Binder mutations against a histidine phosphatase family protein

This site asks a binder to cover aromatic and aliphatic side chains that lie among charged residues and exposed loop backbone. Nonpolar surface generally gains from burial, while polar groups give up water and need a partner in return. The target is a histidine phosphatase family protein from a Candidatus Competibacteraceae bacterium, and its sequence may represent a single domain.

Target sequence: MALFIIRHGETAGNVGGIVQFPDVPLNERGLTQARLAGKRLRNANLVRIIASDYDRTRMTAEQIQAETNAPLEFNELLRERHFGDLRGKSHSEIGDLHHPELAPPNGETWPMFHRRVDQAWAMMQAAAAEADGDVAIVTHGLVCFSLALRHLQTPEDYQATPTFGNTSITQVEPAPPWRALLINCCAHLDELNADRTERGRSV

Starting binder, an 82-residue minibinder: QLTPQEKKRLRQLKKFYEKNPDEFERYLEAYRRRGGSAGFRFDPSYFSPDIDSESLTLFFQMMSALDMDLEEYIAILKSVPD

The binder meets the target through helix 1, helix 3 and loop residues. All structures and binding outcomes here are computed predictions, with no affinity measurements behind them. Each design mutates the current lead, initially the starting binder, and is compared with it.

1. A65S adds a hydroxyl in binder helix 3, where the alanine rests against target H114 and R150. The design is predicted to bind worse and is set aside. Serine keeps those neighbors, and its backbone hydrogen-bonds to target R115 and R150, but binder Q5 and E54 lose hydrogen bonds and E6 no longer packs against target R150. A polar group in this spot may shift how the binder sits.

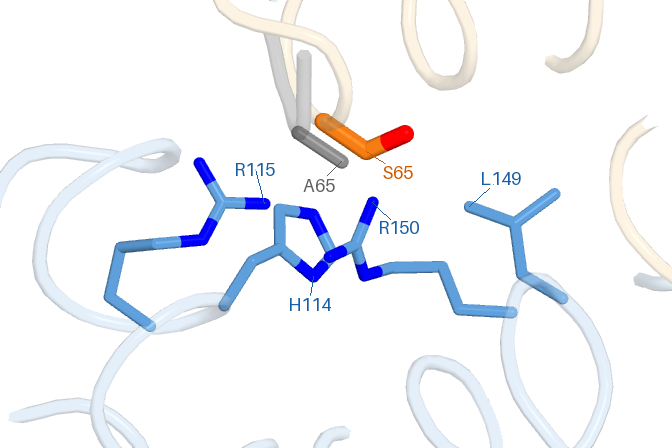
A65S beside target H114, R115, L149 and R150, with the old side chain in gray, the new one in orange and target residues in blue. Dashes in these pictures mark polar contacts in a single prediction; the description keeps to bonds found in a majority of the models.

2. M62L replaces a helix 3 methionine that lies against target L149 and R150. The calculation disfavors it, so methionine stays. Leucine only grazes those residues, and binder Q5, E54 and T57 also lose contacts. The shorter, branched side chain probably cannot follow the surface that flexible methionine reaches.

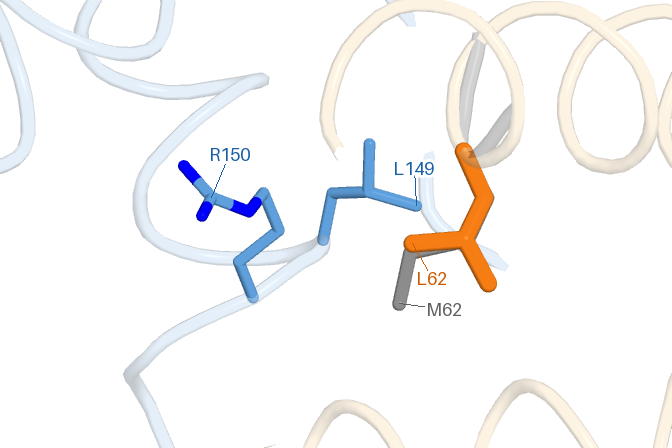
M62L with target L149 and R150.

3. E54Q removes the charge from a helix 3 glutamate that hydrogen-bonds to target T161. This design is predicted to bind better and becomes the current lead. Glutamine makes only glancing contact with target Q159 and T161, while binder L58 gains packing on target L149 and binder T57 leaves target H98. The contacts offer no clear explanation, though a neutral amide may cost less than a carboxylate to draw partly out of water.

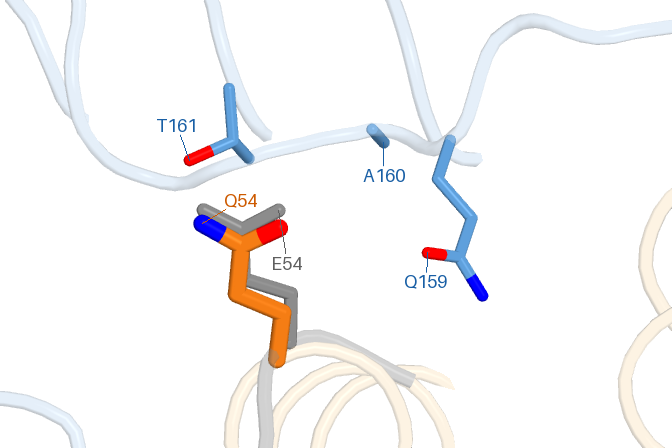
E54Q near target Q159, A160 and T161.

4. F60L+Q61M alters adjacent residues in helix 3. Binder F60 sits on target P100, while Q61 packs against target W110 and F145 and hydrogen-bonds to H114 and the H98 backbone. Predicted binding is worse, and the pair is dropped. Leucine still meets the proline and methionine the aromatic rings, but the hydrogen bonds from position 61 disappear. Binder F42 and L58 also lose packing, which new contacts from T3 and S64 apparently fail to offset. Either mutation could be responsible.

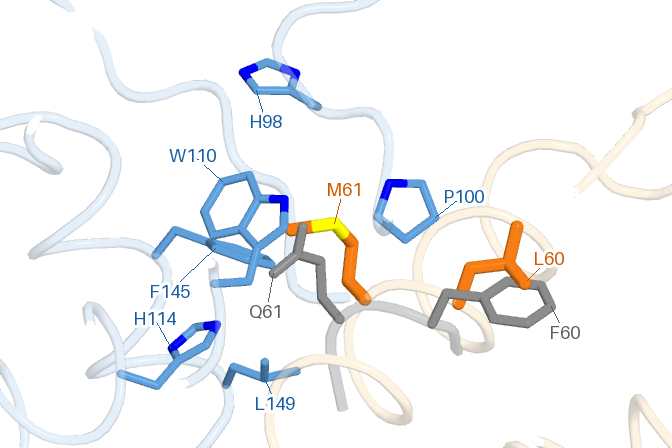
F60L+Q61M among target H98, P100, W110, H114 and F145.

5. Q61H+S64Q changes that same binder glutamine, which spans target H98, W110, H114 and F145, and a helix 3 serine that touches target P111. The calculation favors the pair, which joins E54Q in the current lead. H61 gives up the bond to target H114 but keeps the H98 backbone bond and packs on P100, W110 and F145. Q64 reaches the target's P100 backbone and W110, and binder Q12 gains a bond to the target's Y158 backbone. Both new side chains combine packing with hydrogen bonding, which plausibly suits aromatic rings bordered by exposed backbone, but their contributions cannot be separated.

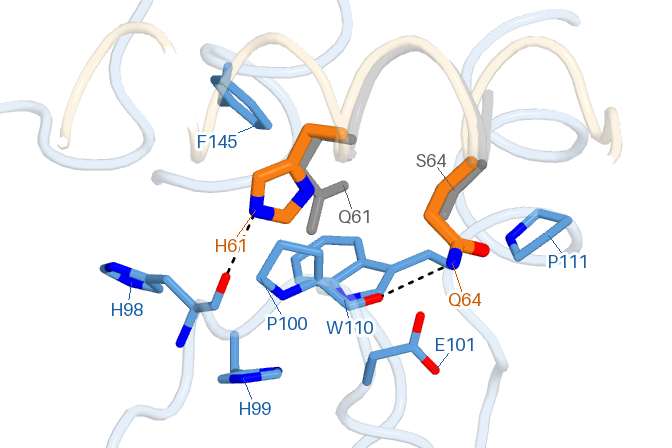
Q61H+S64Q with target H98, P100, W110, P111 and F145.

6. F42Y+S55Q modifies a binder loop phenylalanine that covers target H99, P100 and E101 and bonds to E101 through its backbone, along with a helix 3 serine that hydrogen-bonds to target Q159. Predicted binding is about the same, and the current lead stands. Tyrosine preserves the packing without the backbone bond, and Q55 scarcely reaches target Q159. The retained aromatic ring may matter more than these polar contacts, although opposing effects could also cancel.

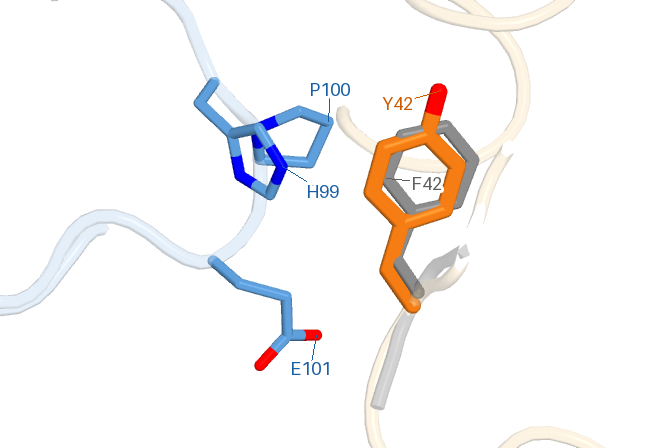
F42Y against target H99, P100 and E101.

7. E6K reverses the charge of a helix 1 glutamate that packs against target R150 and forms a salt bridge with it. The design is predicted to bind far worse and is discarded. No reliable bound arrangement emerges, so its contacts cannot be described. The likely cause is that an attraction to the arginine becomes a repulsion.

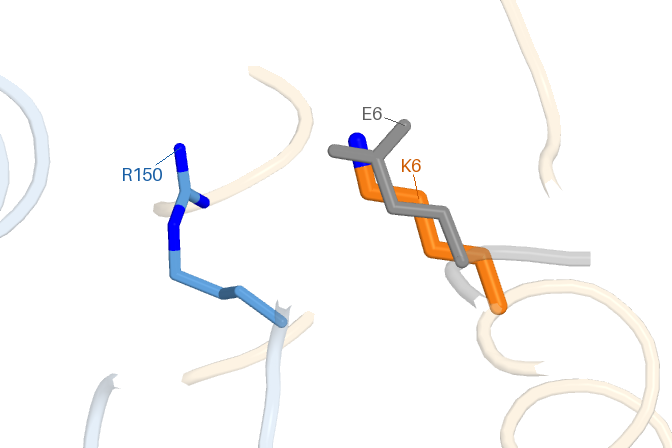
E6K and target R150.

8. H61L puts an aliphatic side chain in place of the binder histidine that packs on target P100, W110 and F145 and bonds to the H98 backbone. The calculation disfavors the change, and histidine remains. Leucine touches the same nonpolar residues but cannot donate the hydrogen bond, and binder Q5, L58 and M62 lose contacts as well. Packing alone seems insufficient here.

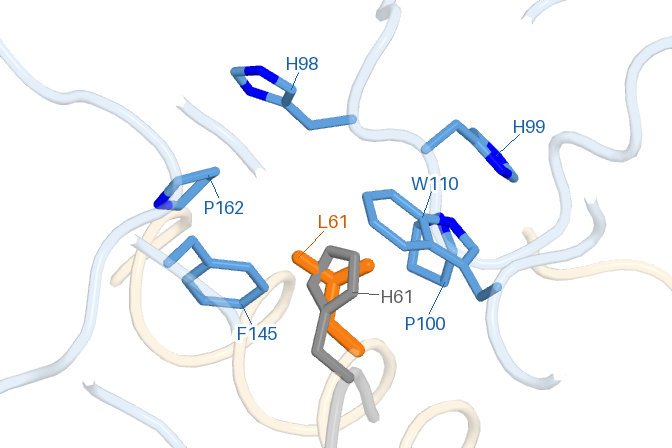
H61L surrounded by target H98, P100, W110 and F145.

9. H61F exchanges the same histidine, with its bond to the target's H98 backbone and its packing on P100, W110 and F145, for a larger ring. Binding is predicted to be worse, so the current lead is unchanged. Phenylalanine extends the packing to target H98 and P162 but lacks the hydrogen bond, and several helix 1 contacts rearrange. Methionine, leucine and phenylalanine all lose this bond, whereas glutamine and histidine make it, suggesting that position 61 needs a donor.

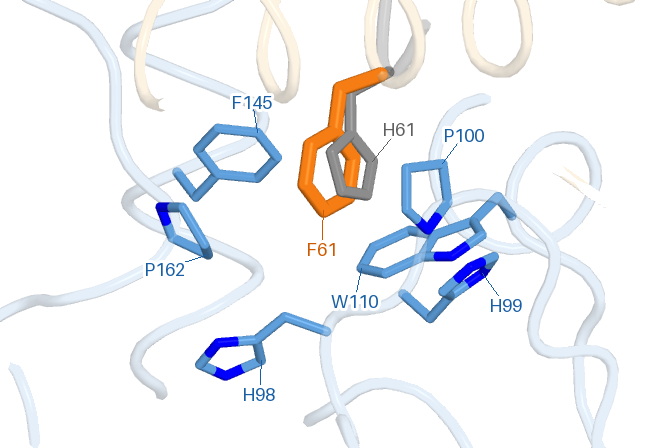
H61F with target H98, P100, W110, F145 and P162.

10. E6I+L58V replaces the binder glutamate paired with target R150 and the helix 3 leucine that contacts target F145, L149 and A160. The calculation strongly disfavors this design, and neither mutation is kept. Isoleucine still lies against the arginine but cannot form a salt bridge, and valine reaches only A160. Binder R9, Q12 and M62 also lose contacts. Both the missing charge and the reduced nonpolar coverage could contribute, in unknown proportions.

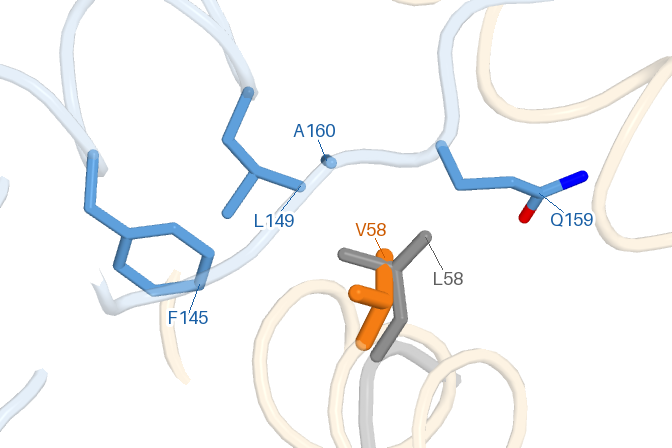
L58V beside target F145, L149 and A160.

11. Q5L+L58E makes one binder position nonpolar and another charged. Q5, in helix 1, lies along target H151, L152 and Q153 and bonds to the P177 backbone, while L58 covers target F145, L149 and A160. Predicted binding is far worse, and the pair is rejected. L5 keeps the packing without the hydrogen bond, and E58 retains only target L149. Placing a carboxylate on this nonpolar patch is probably costly, but Q5L may share responsibility, and binder E6, K8 and R9 lose contacts too.

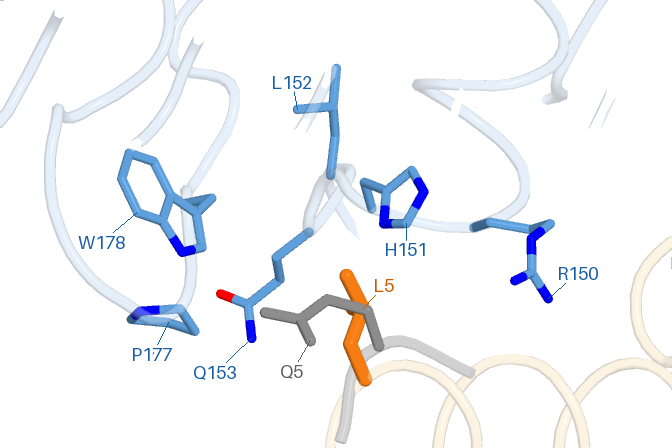
Q5L near target H151, L152, Q153 and P177.

12. K15I replaces a helix 1 lysine that has no persistent contact with the target. The calculation shows essentially no change, and lysine stays. Isoleucine finds no steady partner either, while target R115 trades its salt bridge with binder D67 for a bond to the binder's A65 backbone. Position 15 appears to lie outside the working interface.

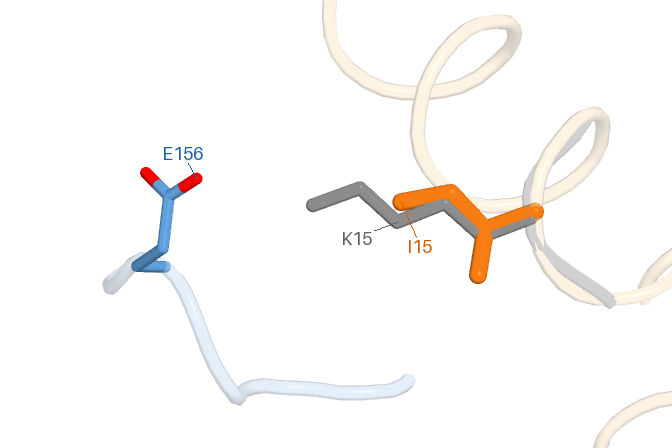
K15I with target E156.

13. R9Y+F42Y introduces two tyrosines. Binder R9, in helix 1, packs on target L149 and hydrogen-bonds to T154 and the backbones of A148 and L149, while binder F42 covers target H99, P100 and E101. The design is predicted to bind far worse and goes no further. Y9 still touches target L149 but bonds instead to the Y158 and A160 backbones, Y42 loses target P100, and binder Q5 and Q12 lose their backbone partners. Since design 6 tolerates F42Y, suspicion falls on R9Y, whose bulky ring may displace helix 1, though it is not tested alone.

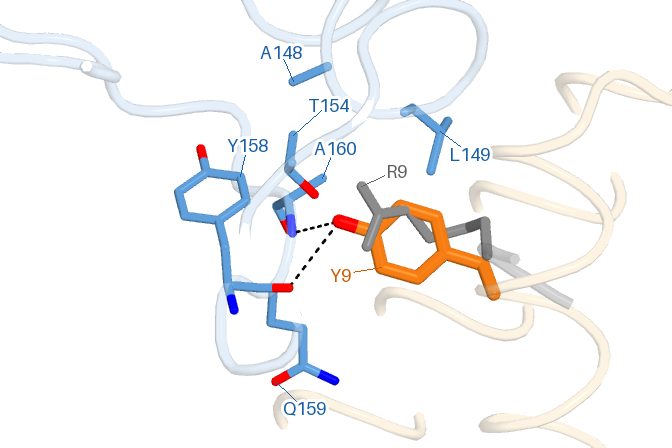
R9Y among target A148, L149, T154, Y158, Q159 and A160.

14. F60L, this time by itself, changes the helix 3 phenylalanine that rests on target P100. It is disfavored by the calculation, so phenylalanine is retained. Leucine still touches the proline, but binder F42 and Q64 both lose their contacts with it, and Q12 loses its backbone partner. F42 also leaves the proline in design 4, suggesting that the F60 ring helps organize the binder around this target loop.

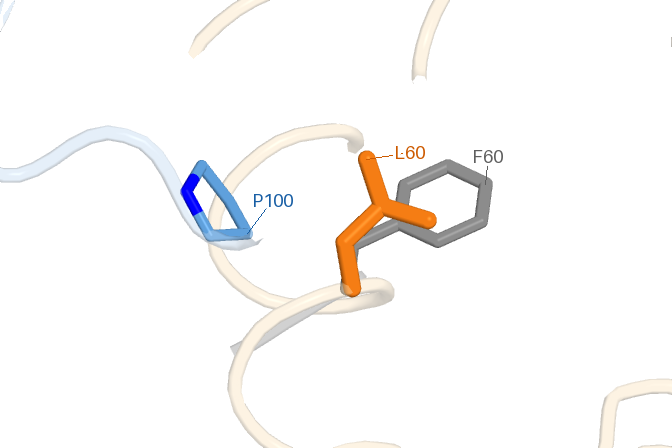
F60L against target P100.

15. R9H+R41Q replaces two binder arginines. R9 engages target A148, L149 and T154, whereas the loop residue R41 only brushes target E101 in the current lead. Predicted binding stays about level, and the pair is not adopted. H9 keeps the packing and backbone bond at target L149, Q41 remains marginal, and binder T3 and Q5 find new contacts around target R150 as Q5 and Q12 lose others. Arginine is apparently not essential at position 9, perhaps because histidine preserves the L149 bond that tyrosine loses.

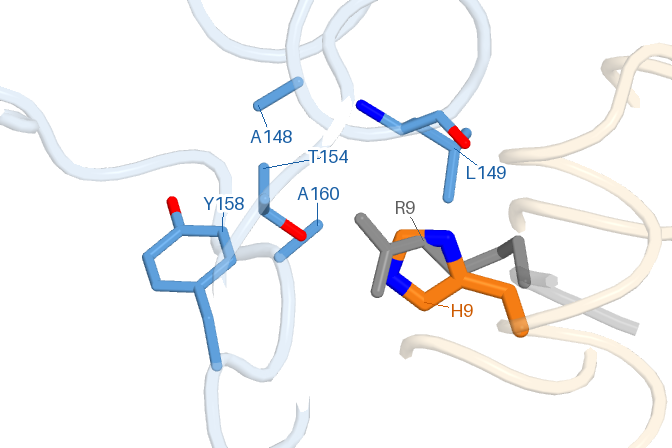
R9H with target A148, L149 and T154.

16. L66F enlarges a helix 3 leucine that makes only slight contact with target R150. The design is predicted to bind worse, leaving the current lead in place. Phenylalanine engages the arginine no more closely. Binder D52 gains a bond to target Q159 and binder Q12 loses its bond to target Y158, changes that do not readily account for the result.

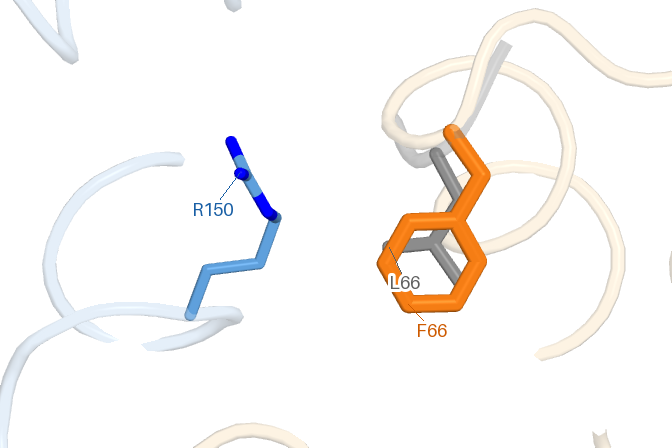
L66F near target R150.

17. L66V shortens the same binder leucine at the fringe of target R150. The calculation disfavors valine, and leucine stays. V66 has no lasting target contact, and binder Q64 loses its bond to the target's P100 backbone. With both larger and smaller replacements disfavored, leucine may help support the end of helix 3 within the binder itself.

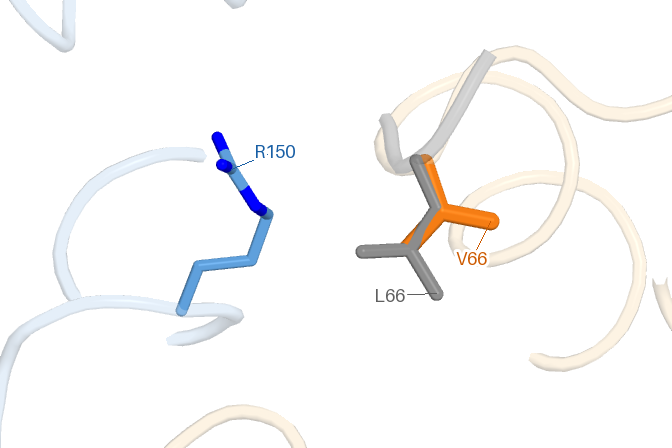
L66V with target R150.

18. K8R+Q64G alters a helix 1 lysine that bonds to the target's T154 backbone and the helix 3 glutamine that contacts target W110 and the P100 backbone. Binding is predicted to be worse, and the pair is left out. R8 keeps its bond and adds packing on target Q153, while G64 loses both partners and merely skims target P111. Those losses and glycine's low helix propensity make Q64G the likelier cause, though it is not isolated.

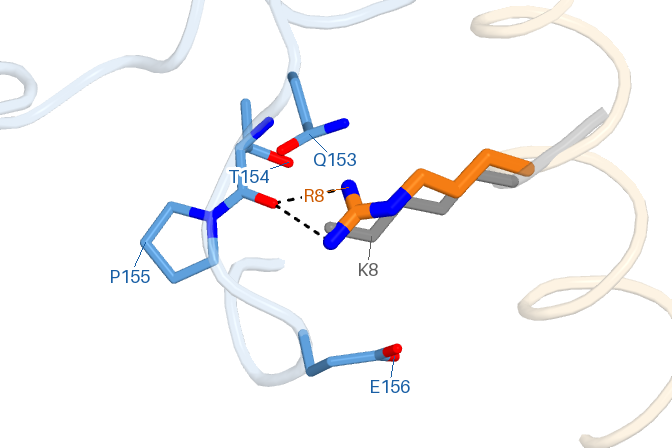
K8R beside target Q153, T154 and P155.

The best design overall is design 5, carrying E54Q+Q61H+S64Q. It is predicted to bind far better than the starting binder, and its interface is modelled with confidence.

Final binder sequence: QLTPQEKKRLRQLKKFYEKNPDEFERYLEAYRRRGGSAGFRFDPSYFSPDIDSQSLTLFFHMMQALDMDLEEYIAILKSVPD

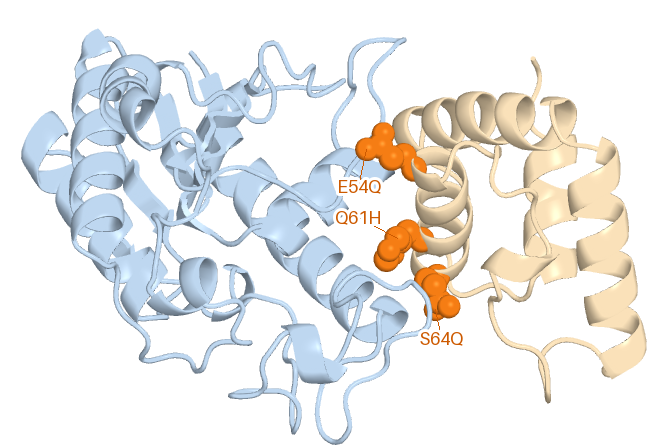
The whole final complex, with the target in pale blue, the binder in pale orange and side chains that differ from the start as orange spheres.

Against this target, the predictions favor nonpolar coverage combined with well-placed polar groups. On binder helix 1, they favor an acid at position 6 facing target R150, and arginine or possibly histidine at 9 to bond to the target's L149 backbone. On helix 3, they favor a side chain at 61 that both packs on target W110 and F145 and donates to the H98 backbone, as histidine does. Around it, the preferred set is L58 and M62 over the target's L149 patch, F60 and an aromatic loop residue at 42 around target P100, and Q64 reaching that proline's backbone. Neutral glutamine is favored over glutamate at 54, alanine over serine at 65, and leucine over phenylalanine or valine at 66.

The calculations argue against a positive charge at binder position 6, a purely nonpolar residue at 61, and leucine at 60 or 62. On evidence from paired mutations only, they also discourage tyrosine at 9, a smaller or charged residue at 58, and glycine at 64.